# Reading a nanobody interface, variant by variant

The target is an endonuclease domain-containing protein from Cyanobacteriota, or possibly one domain of it.

Target sequence: MTDLDLSLLSGRNRRIPEILLQRARELRLRQTTAECILWECLRSRRLHGFKFRRQHNIGRFIADFYCHEAKLVIELDGLVHKRQPEKDAERDAWMQACGLKVLRFENRRVFDDIEEVLEDIGRCLPG

The binder is a 113-residue nanobody, numbered sequentially along its chain rather than by an antibody convention.

Starting design: DVQLQASGGGSVQAGGSLRLSCVASQNIADVQVIGWYRQVPGSQRERVALILLGLLIYAGSVEGRFTISRDNAKNSIYLQMNNLKPEDSAVYYCRAFKGYFYWGQGTQVTVSS

In silico complex, binder last:
């Protein structure tokens, strides 16, 4: 994750009142930072000694995080109006049919509830 | 296992200050999530302050009054609590994530009006 996304947002929204621009920056920063924060908690076998992979191909889908040993897929939900329940349900049903467990978290939870997020993931790991 | 020992609680009048300390039994320099939490009887523990990969996150009710910090050389975590209010009265706990989550034992803070 880089500052480039923040720069692009700032440069393209100069007509927006400053408080709304500041809120847009905060939302975008939280989304890109959320993926990086969760990865830093999962990488190098940091969570219960299990190996997670980032941006892992599973069939025709890309999982945000994947633990092969646990058959566990973790998905961070993106921007507010990008919720696509039918498309998500099809992906989840396919993954479940392949024997995969899917955990899905809103990006905000990485900041607001990282403790619970890590505990929920840990409960899905063997042992 | 990481053992955490919290101390520094006590009784103070509103407007006063306290500094809580939490000493870890292992090196905490590489810990990703470390923080202070509090619990009032009958309620769940709530986050007060967190160091999340260098980001400092505070509950809205304590922002500007409380400061979380750590001293990696002493394996210690601190919570400086200034301008204390009666609603800050609670049992305070430190918590760290190092492979697993570990809690310290509680230390009572009582703020009288």
């Amino acid at each position: 994750m880089t500052d480039l996304d923040l720069s692009l947002l700032s440069g393209r929204n100069r007509r927006i009142p400053e408080i709304l621009l500041q809120r847009a920056r905060e939302l975008r920063l939280r989304q890109t930072t959320a993926e990086c924060i969760l990865w830093e908690c999962l990488r190098s076998r940091r969570l219960h000694g299990f190996k997670f992979r980032r941006q892992h191909n599973i069939g025709r889908f890309i999982a945000d995080f994947y633990c092969h040993e646990a058959k566990l897929v973790i998905e961070l939900d993106g921007l507010v109006h990008k919720r696509q329940p039918e498309k998500d349900a099809e992906r989840d049903a396919w993954m479940q049919a392949c024997g995969l467990k899917v955990l899905r978290f809103e990006n905000r939870r990485v900041f607001d509830d990282i403790e619970e997020v890590l505990e929920d993931i840990g409960r899905c790991l063997p042992g | 296992d990481v053992q955490l020992q919290a101390s520094g609680g006590g009784s103070v009048q509103a407007g006063g200050s306290l500094r809580l300390s939490c000493v870890a039994s292992q090196n905490i320099a590489d810990v990703q999530v470390i923080g202070w939490y509090r619990q009032v009887p009958g309620s769940q523990r709530e986050r007060v302050a967190l160091i999340l990969l260098g980001l400092l996150i505070y509950a809205g009710s304590v922002e500007g009054r409380f400061t979380i910090s750590r001293d990696n050389a002493k394996n210690s975590i601190y919570l400086q609590m200034n301008n204390l209010k009666p609603e800050d009265s609670a049992v305070y706990y430190c918590r760290a994530f190092k492979g697993y989550f570990y809690w310290g034992q509680g230390t009572q803070v009582t703020v009288s009006s």

The target's site comprises helical residues from Ile37 to Cys41 and from Val110 to Glu119, plus a loop running from Arg43 to Gly49. All structures and effects on binding here are a prediction model's estimates, not measurements.

Each variant is built on and compared with the working design, the best so far. Mutations are always in the binder.

## 1. V33G + Y100H + F101H

Binder Val33 in CDR1 rests against target Ile114. In CDR3, Tyr100 meets target His48, and Phe101 covers target Glu115, Leu118 and Glu119. Is this variant predicted to strengthen or weaken binding?

Prediction: It weakens binding greatly, and the model cannot place the binder reliably. Lost hydrophobic surface is a plausible cause, but no single mutation can be blamed.

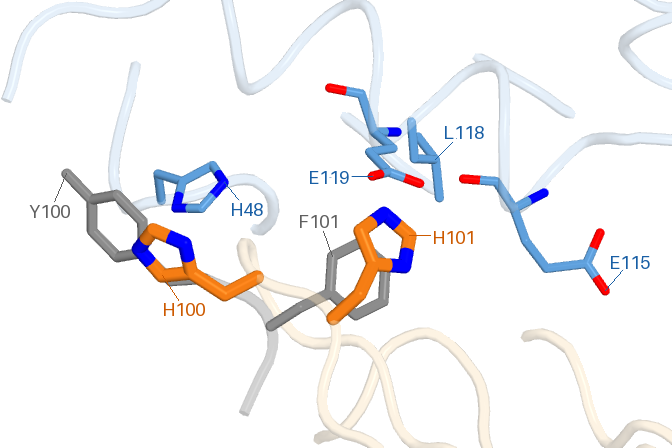
Y100H and F101H near target His48, Glu115, Leu118 and Glu119, with old side chains gray, new ones orange and target residues blue. Only one of the repeated predictions is pictured each time, with dashes for its possible hydrogen bonds; a bond that most other predictions lack is treated as absent in the text.

## 2. F97N

Phe97 in CDR3 lies against target Leu47 and Leu118. Is predicted binding diminished in this variant?

Prediction: Yes, severely, with no dependable binding position. A small polar amide is probably a poor partner for these leucines.

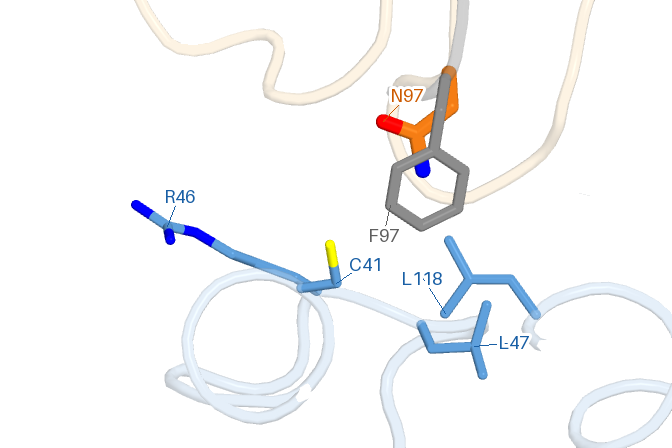
F97N with target Cys41, Arg46, Leu47 and Leu118.

## 3. G99Q

Gly99 in CDR3 hydrogen-bonds backbone to backbone with target His48. Is this variant expected to outperform the working design?

Prediction: Yes, and G99Q is carried forward. Gln99 keeps that bond and adds another to the backbone of target Arg46. Glutamine is less flexible than glycine and may steady CDR3 alongside the target's loop.

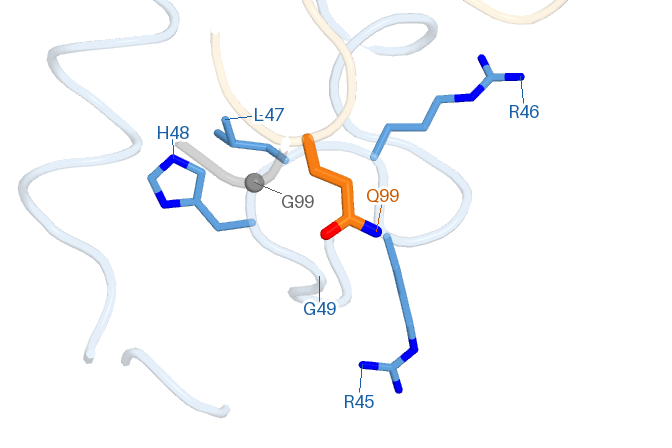
G99Q beside the target loop from Arg45 to Gly49.

## 4. Y100H

Tyr100 leans on target His48. Does the model predict stronger or weaker binding?

Prediction: Much weaker. His100 still touches His48 and even hydrogen-bonds to it. However, binder Gln99 trades its bond to target Arg46 for others along the loop, and contacts with target Ile114 and Phe111 drop away. Tyrosine's larger ring may seat the binder better.

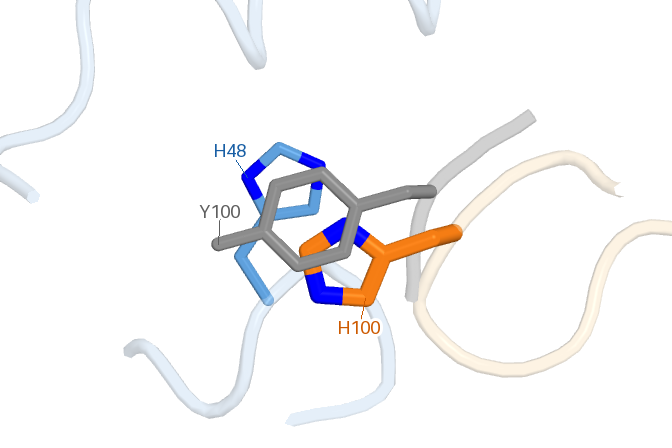
Y100H beside target His48.

## 5. F97M

Phe97 contacts target Leu47 and Leu118. Is modelled binding diminished with methionine here?

Prediction: Yes, sharply, and the binder's placement becomes uncertain. Methionine is hydrophobic but flexible, so together with F97N this suggests a need for a broad, rigid ring.

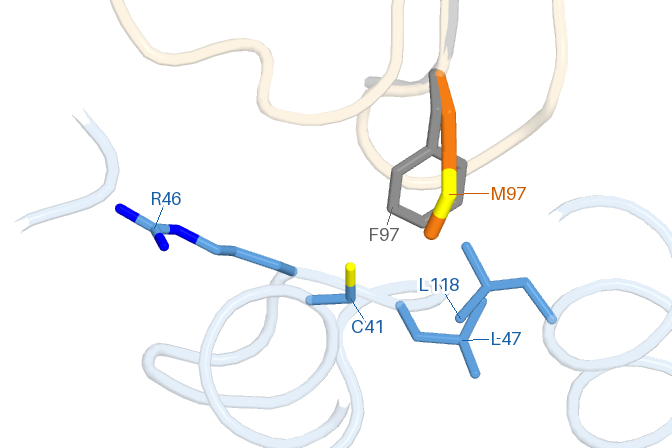
F97M laid onto the earlier design's pose, with target Cys41, Arg46, Leu47 and Leu118.

## 6. I57K

Ile57 in CDR2 only grazes target Phe111. Does this variant outperform the working design in predicted binding?

Prediction: It does, and I57K joins the working design. Lys57 forms a salt bridge with target Asp112 and hydrogen-bonds to the Phe111 backbone, a bond that binder Arg47 gives up. A long, positive side chain seems to suit this acidic edge.

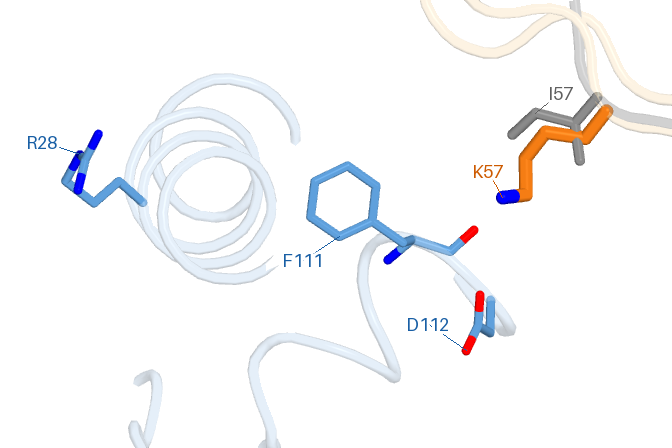
I57K with target Arg28, Phe111 and Asp112.

## 7. L55M

Leu55 in CDR2 sits against target Phe111. Is the variant predicted to strengthen or weaken binding?

Prediction: Neither, so Leu55 stays. Met55 contacts target Ile37 instead, while CDR1 loses contact with target Arg46 and Ile114. The Phe111 contact at this position appears dispensable.

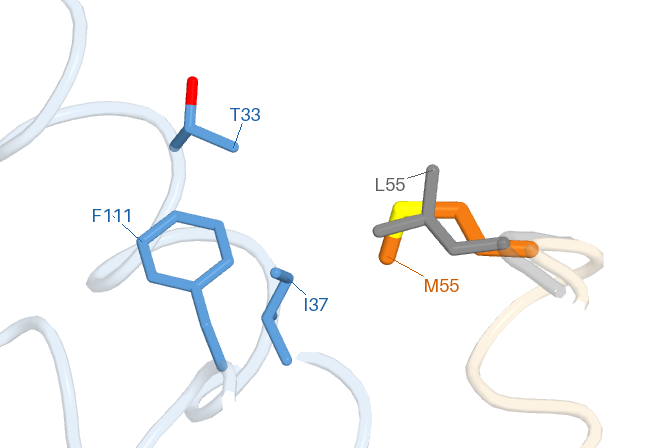
L55M with target Thr33, Ile37 and Phe111.

## 8. Q32R

Gln32 in CDR1 touches target Arg46. Is binding expected to diminish?

Prediction: No, it stays about the same, and the mutation is not adopted. Arg32 still touches Arg46 and forms a salt bridge with target Glu40. It also lies near the positive charges of target Arg43 and Arg46, so attraction and repulsion may cancel.

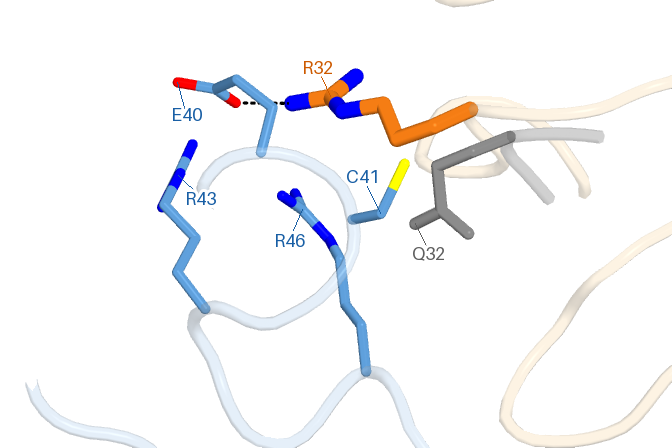
Q32R with target Glu40, Cys41, Arg43 and Arg46.

## 9. Q32N

Gln32 lies against target Arg46. Does the shorter asparagine outperform it in the model?

Prediction: No, they are on par, and Gln32 remains. Asn32 only brushes target Glu40 and Arg46, suggesting that glutamine's contact contributes little.

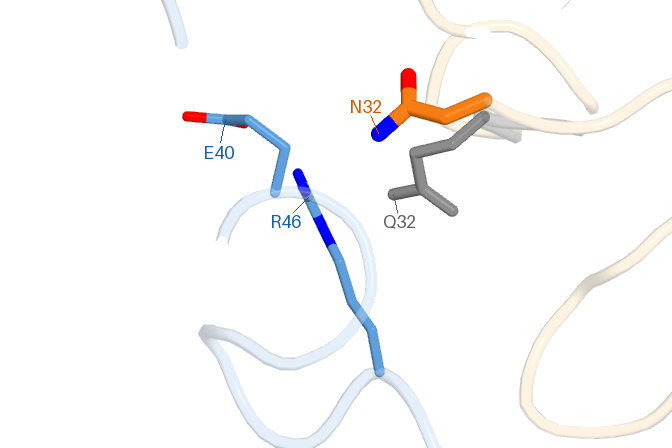
Q32N with target Glu40 and Arg46, the old binder laid onto the new pose.

## 10. V33N

Val33 meets target Ile114. Is this variant predicted to bind more strongly or more weakly?

Prediction: Far more weakly, with no trustworthy arrangement of the complex. Some variants lose the Ile114 contact at little cost, so the likelier problem is a polar amide beside a hydrophobic surface, or a disturbed binder structure.

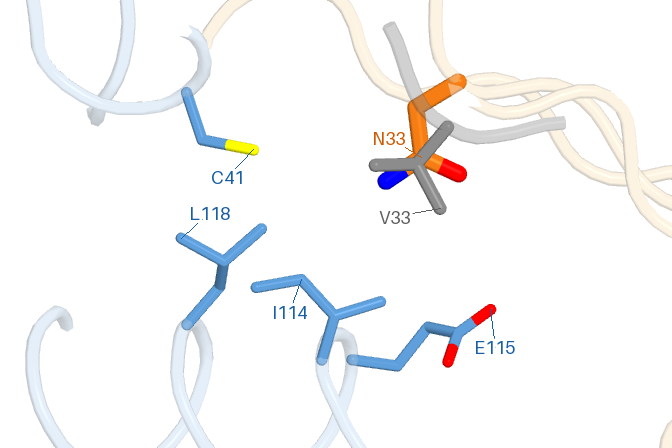
V33N with target Cys41, Ile114, Glu115 and Leu118.

## 11. Q32R + F97L + Y100H

Gln32 touches target Arg46, Phe97 meets target Leu47 and Leu118, and Tyr100 rests on target His48. Is predicted binding diminished?

Prediction: Yes, greatly. Arg32 pairs with target Glu40 and His100 stays against His48, but Leu97 scarcely reaches Leu118, and binder Gln99 loses its backbone bond to Arg46. Y100H is costly alone, so the share due to F97L is unknown.

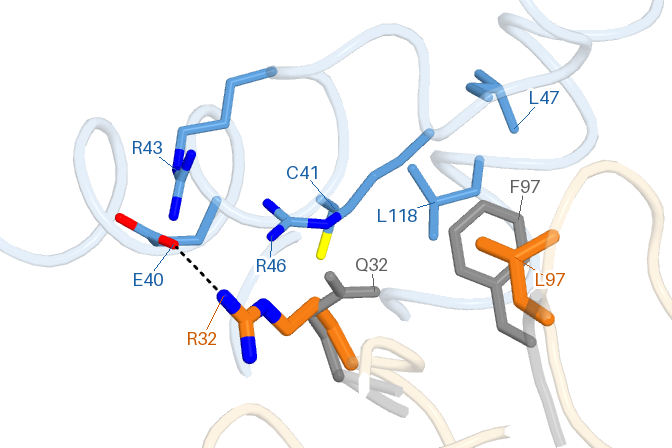
Q32R and F97L with target Glu40, Arg43, Arg46, Leu47 and Leu118.

## 12. L55H

Leu55 contacts target Phe111. Is this variant expected to outperform the working design?

Prediction: No, it performs comparably and is set aside. His55 makes no lasting target contact, and binder Val33 leaves target Ile114. As with methionine, position 55 seems forgiving.

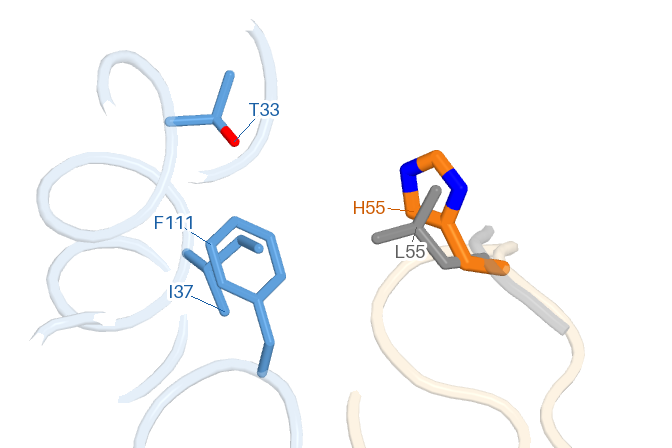
L55H with target Thr33, Ile37 and Phe111.

## 13. V33Y + L55T + F101V

Val33 touches target Ile114, Leu55 touches target Phe111, and Phe101 spans target Glu115, Leu118 and Glu119. Does the model predict stronger or weaker binding?

Prediction: Much weaker, with no convincing placement. Tyr33 may crowd the interface and Val101 may leave a gap, but these effects cannot be separated from each other or from L55T.

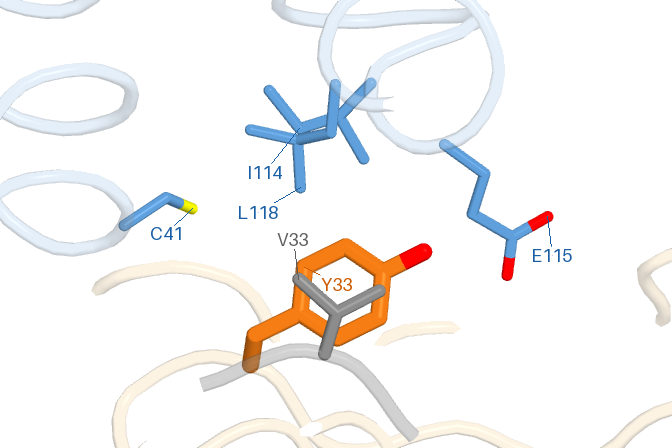
V33Y with target Cys41, Ile114, Glu115 and Leu118.

## 14. R95V

Arg95 in CDR3 forms a salt bridge with target Glu119. Is modelled binding diminished?

Prediction: Yes, heavily. Val95 has no stable target contact, and binder framework residues Tyr37 and Arg47 lose their hydrogen bond and salt bridge to target Glu115. New contacts, including binder Trp103 against Glu115, do not compensate. Arg95 probably anchors a wider polar network.

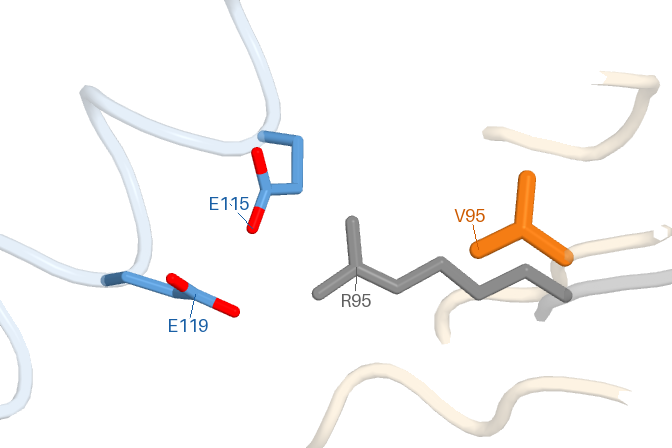
R95V with target Glu115 and Glu119.

## 15. Y100S

Tyr100 rests against target His48. Does this variant outperform the working design in predicted binding?

Prediction: No, it falls far short. Ser100 makes no sustained target contact, and binder Lys57 loses its salt bridge to target Asp112. Both serine and histidine do poorly, suggesting that a large aromatic surface matters here.

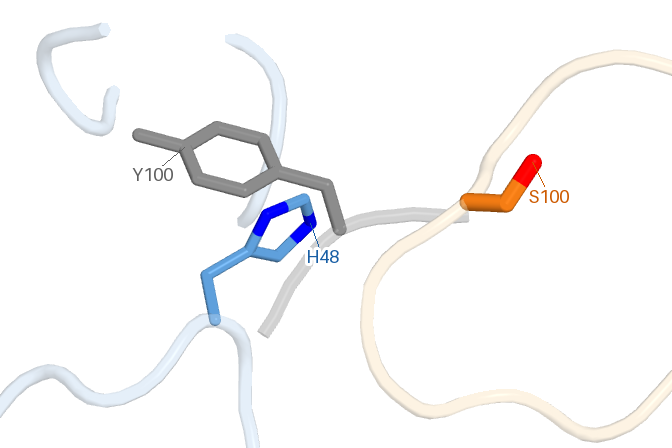
Y100S beside target His48.

## 16. D30F

Asp30 in CDR1 makes only glancing contact with target Arg46. Is the variant predicted to strengthen or weaken binding?

Prediction: Neither, and Asp30 is retained. Phe30 finds no steady partner, although binder Gln32 now touches target Cys41. Position 30 seems too peripheral to matter much.

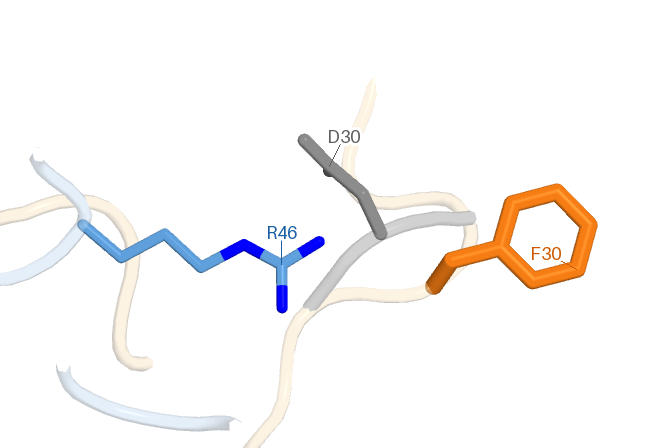
D30F near target Arg46.

## 17. L52W

Leu52 in CDR2 nestles against target Ile37 and Ile114. Is binding expected to diminish?

Prediction: Yes, by a wide margin. Trp52 keeps Ile114 but trades Ile37 for target Phe111. Binder Tyr37 and Lys57 lose their hydrogen bonds to target Glu115 and Phe111, respectively. Despite some new contacts elsewhere, the bulky ring probably pushes the interface out of alignment.

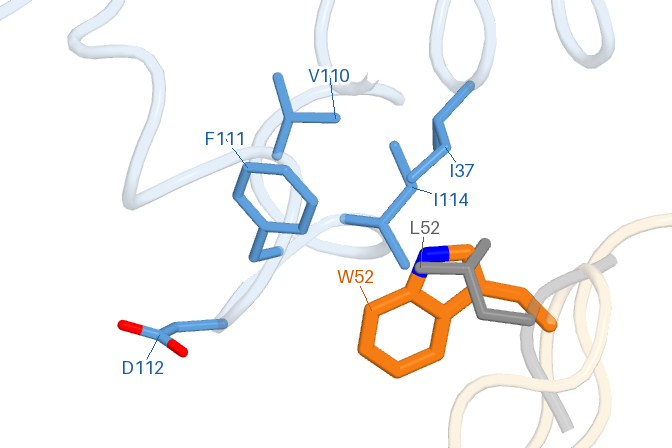
L52W with target Ile37, Val110, Phe111, Asp112 and Ile114.

## 18. Q32R + L53V + G54T

Gln32 touches target Arg46. In CDR2, Leu53 meets target Ile37 and Glu40, while Gly54 has no regular target contact. Does this variant outperform the working design in the model?

Prediction: Yes, and all three mutations are carried forward. Arg32 forms a salt bridge with Glu40, Val53 keeps leucine's partners, and Thr54 stays clear of the target. Binder Leu55 gains contact with target Ile37, and Gln99 with target His48. Q32R alone is neutral, so the CDR2 mutations may help by reshaping their loop, though neither is tested separately.

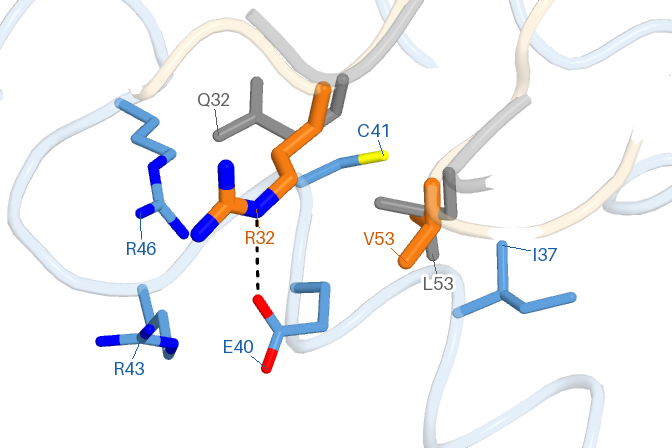
Q32R and L53V with target Ile37, Glu40, Cys41, Arg43 and Arg46.

## 19. R32Y

Arg32 pairs with target Glu40 and touches target Arg46, with the like charges of Arg46 and target Arg43 close by. Is the variant predicted to strengthen or weaken binding?

Prediction: It weakens binding, so Arg32 stays. Tyr32 keeps the Arg46 contact but loses the salt bridge, while binder Leu52 and Lys57 settle against target Phe111. Since glutamine and asparagine match arginine in the earlier background, either the bridge matters more with the altered CDR2 or tyrosine fits poorly.

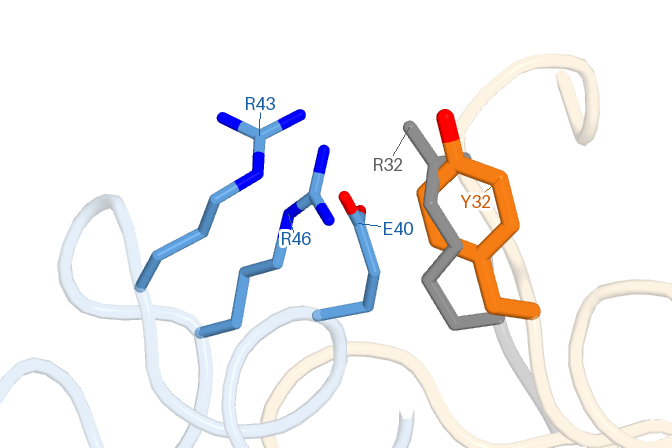
R32Y with target Glu40, Arg43 and Arg46.

## The resulting design

The best design is variant 18, carrying Q32R + L53V + G54T + I57K + G99Q. Its predicted binding is far better than the starting design's, and its interface is modelled with confidence.

Final sequence: DVQLQASGGGSVQAGGSLRLSCVASQNIADVRVIGWYRQVPGSQRERVALILVTLLKYAGSVEGRFTISRDNAKNSIYLQMNNLKPEDSAVYYCRAFKQYFYWGQGTQVTVSS

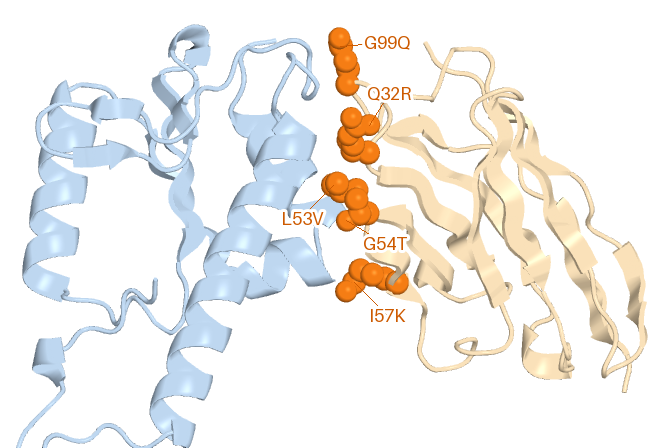
The final complex, with the target pale blue, the binder pale orange and side chains that differ from the start as orange spheres.

## What this target wants

The predictions favor aromatic residues in CDR3: Phe97 against target Leu47 and Leu118, and Tyr100 against target His48. Phe101 also covers target Leu118 and neighboring glutamates, though it is never mutated alone. Glutamine is preferred to glycine at binder position 99, where the backbone pairs with the target's loop.

Near target Ile37 and Ile114, they favor modest aliphatic side chains, Val33 and Leu52, with Val53 and Thr54 supported only in combination with Arg32. Binder positions 30 and 55 tolerate the substitutions tried.

The target's acidic residues are best met with positive charges: Arg95 for Glu119, Lys57 for Asp112, and Arg47, helped by Tyr37's hydrogen bond, for Glu115. Arg32 pairs with target Glu40, but its benefit appears to depend on context.

The predictions argue against shrinking the rings at binder positions 97 and 100, putting a polar amide at 33, adding bulk at 52, or removing the charge at 95.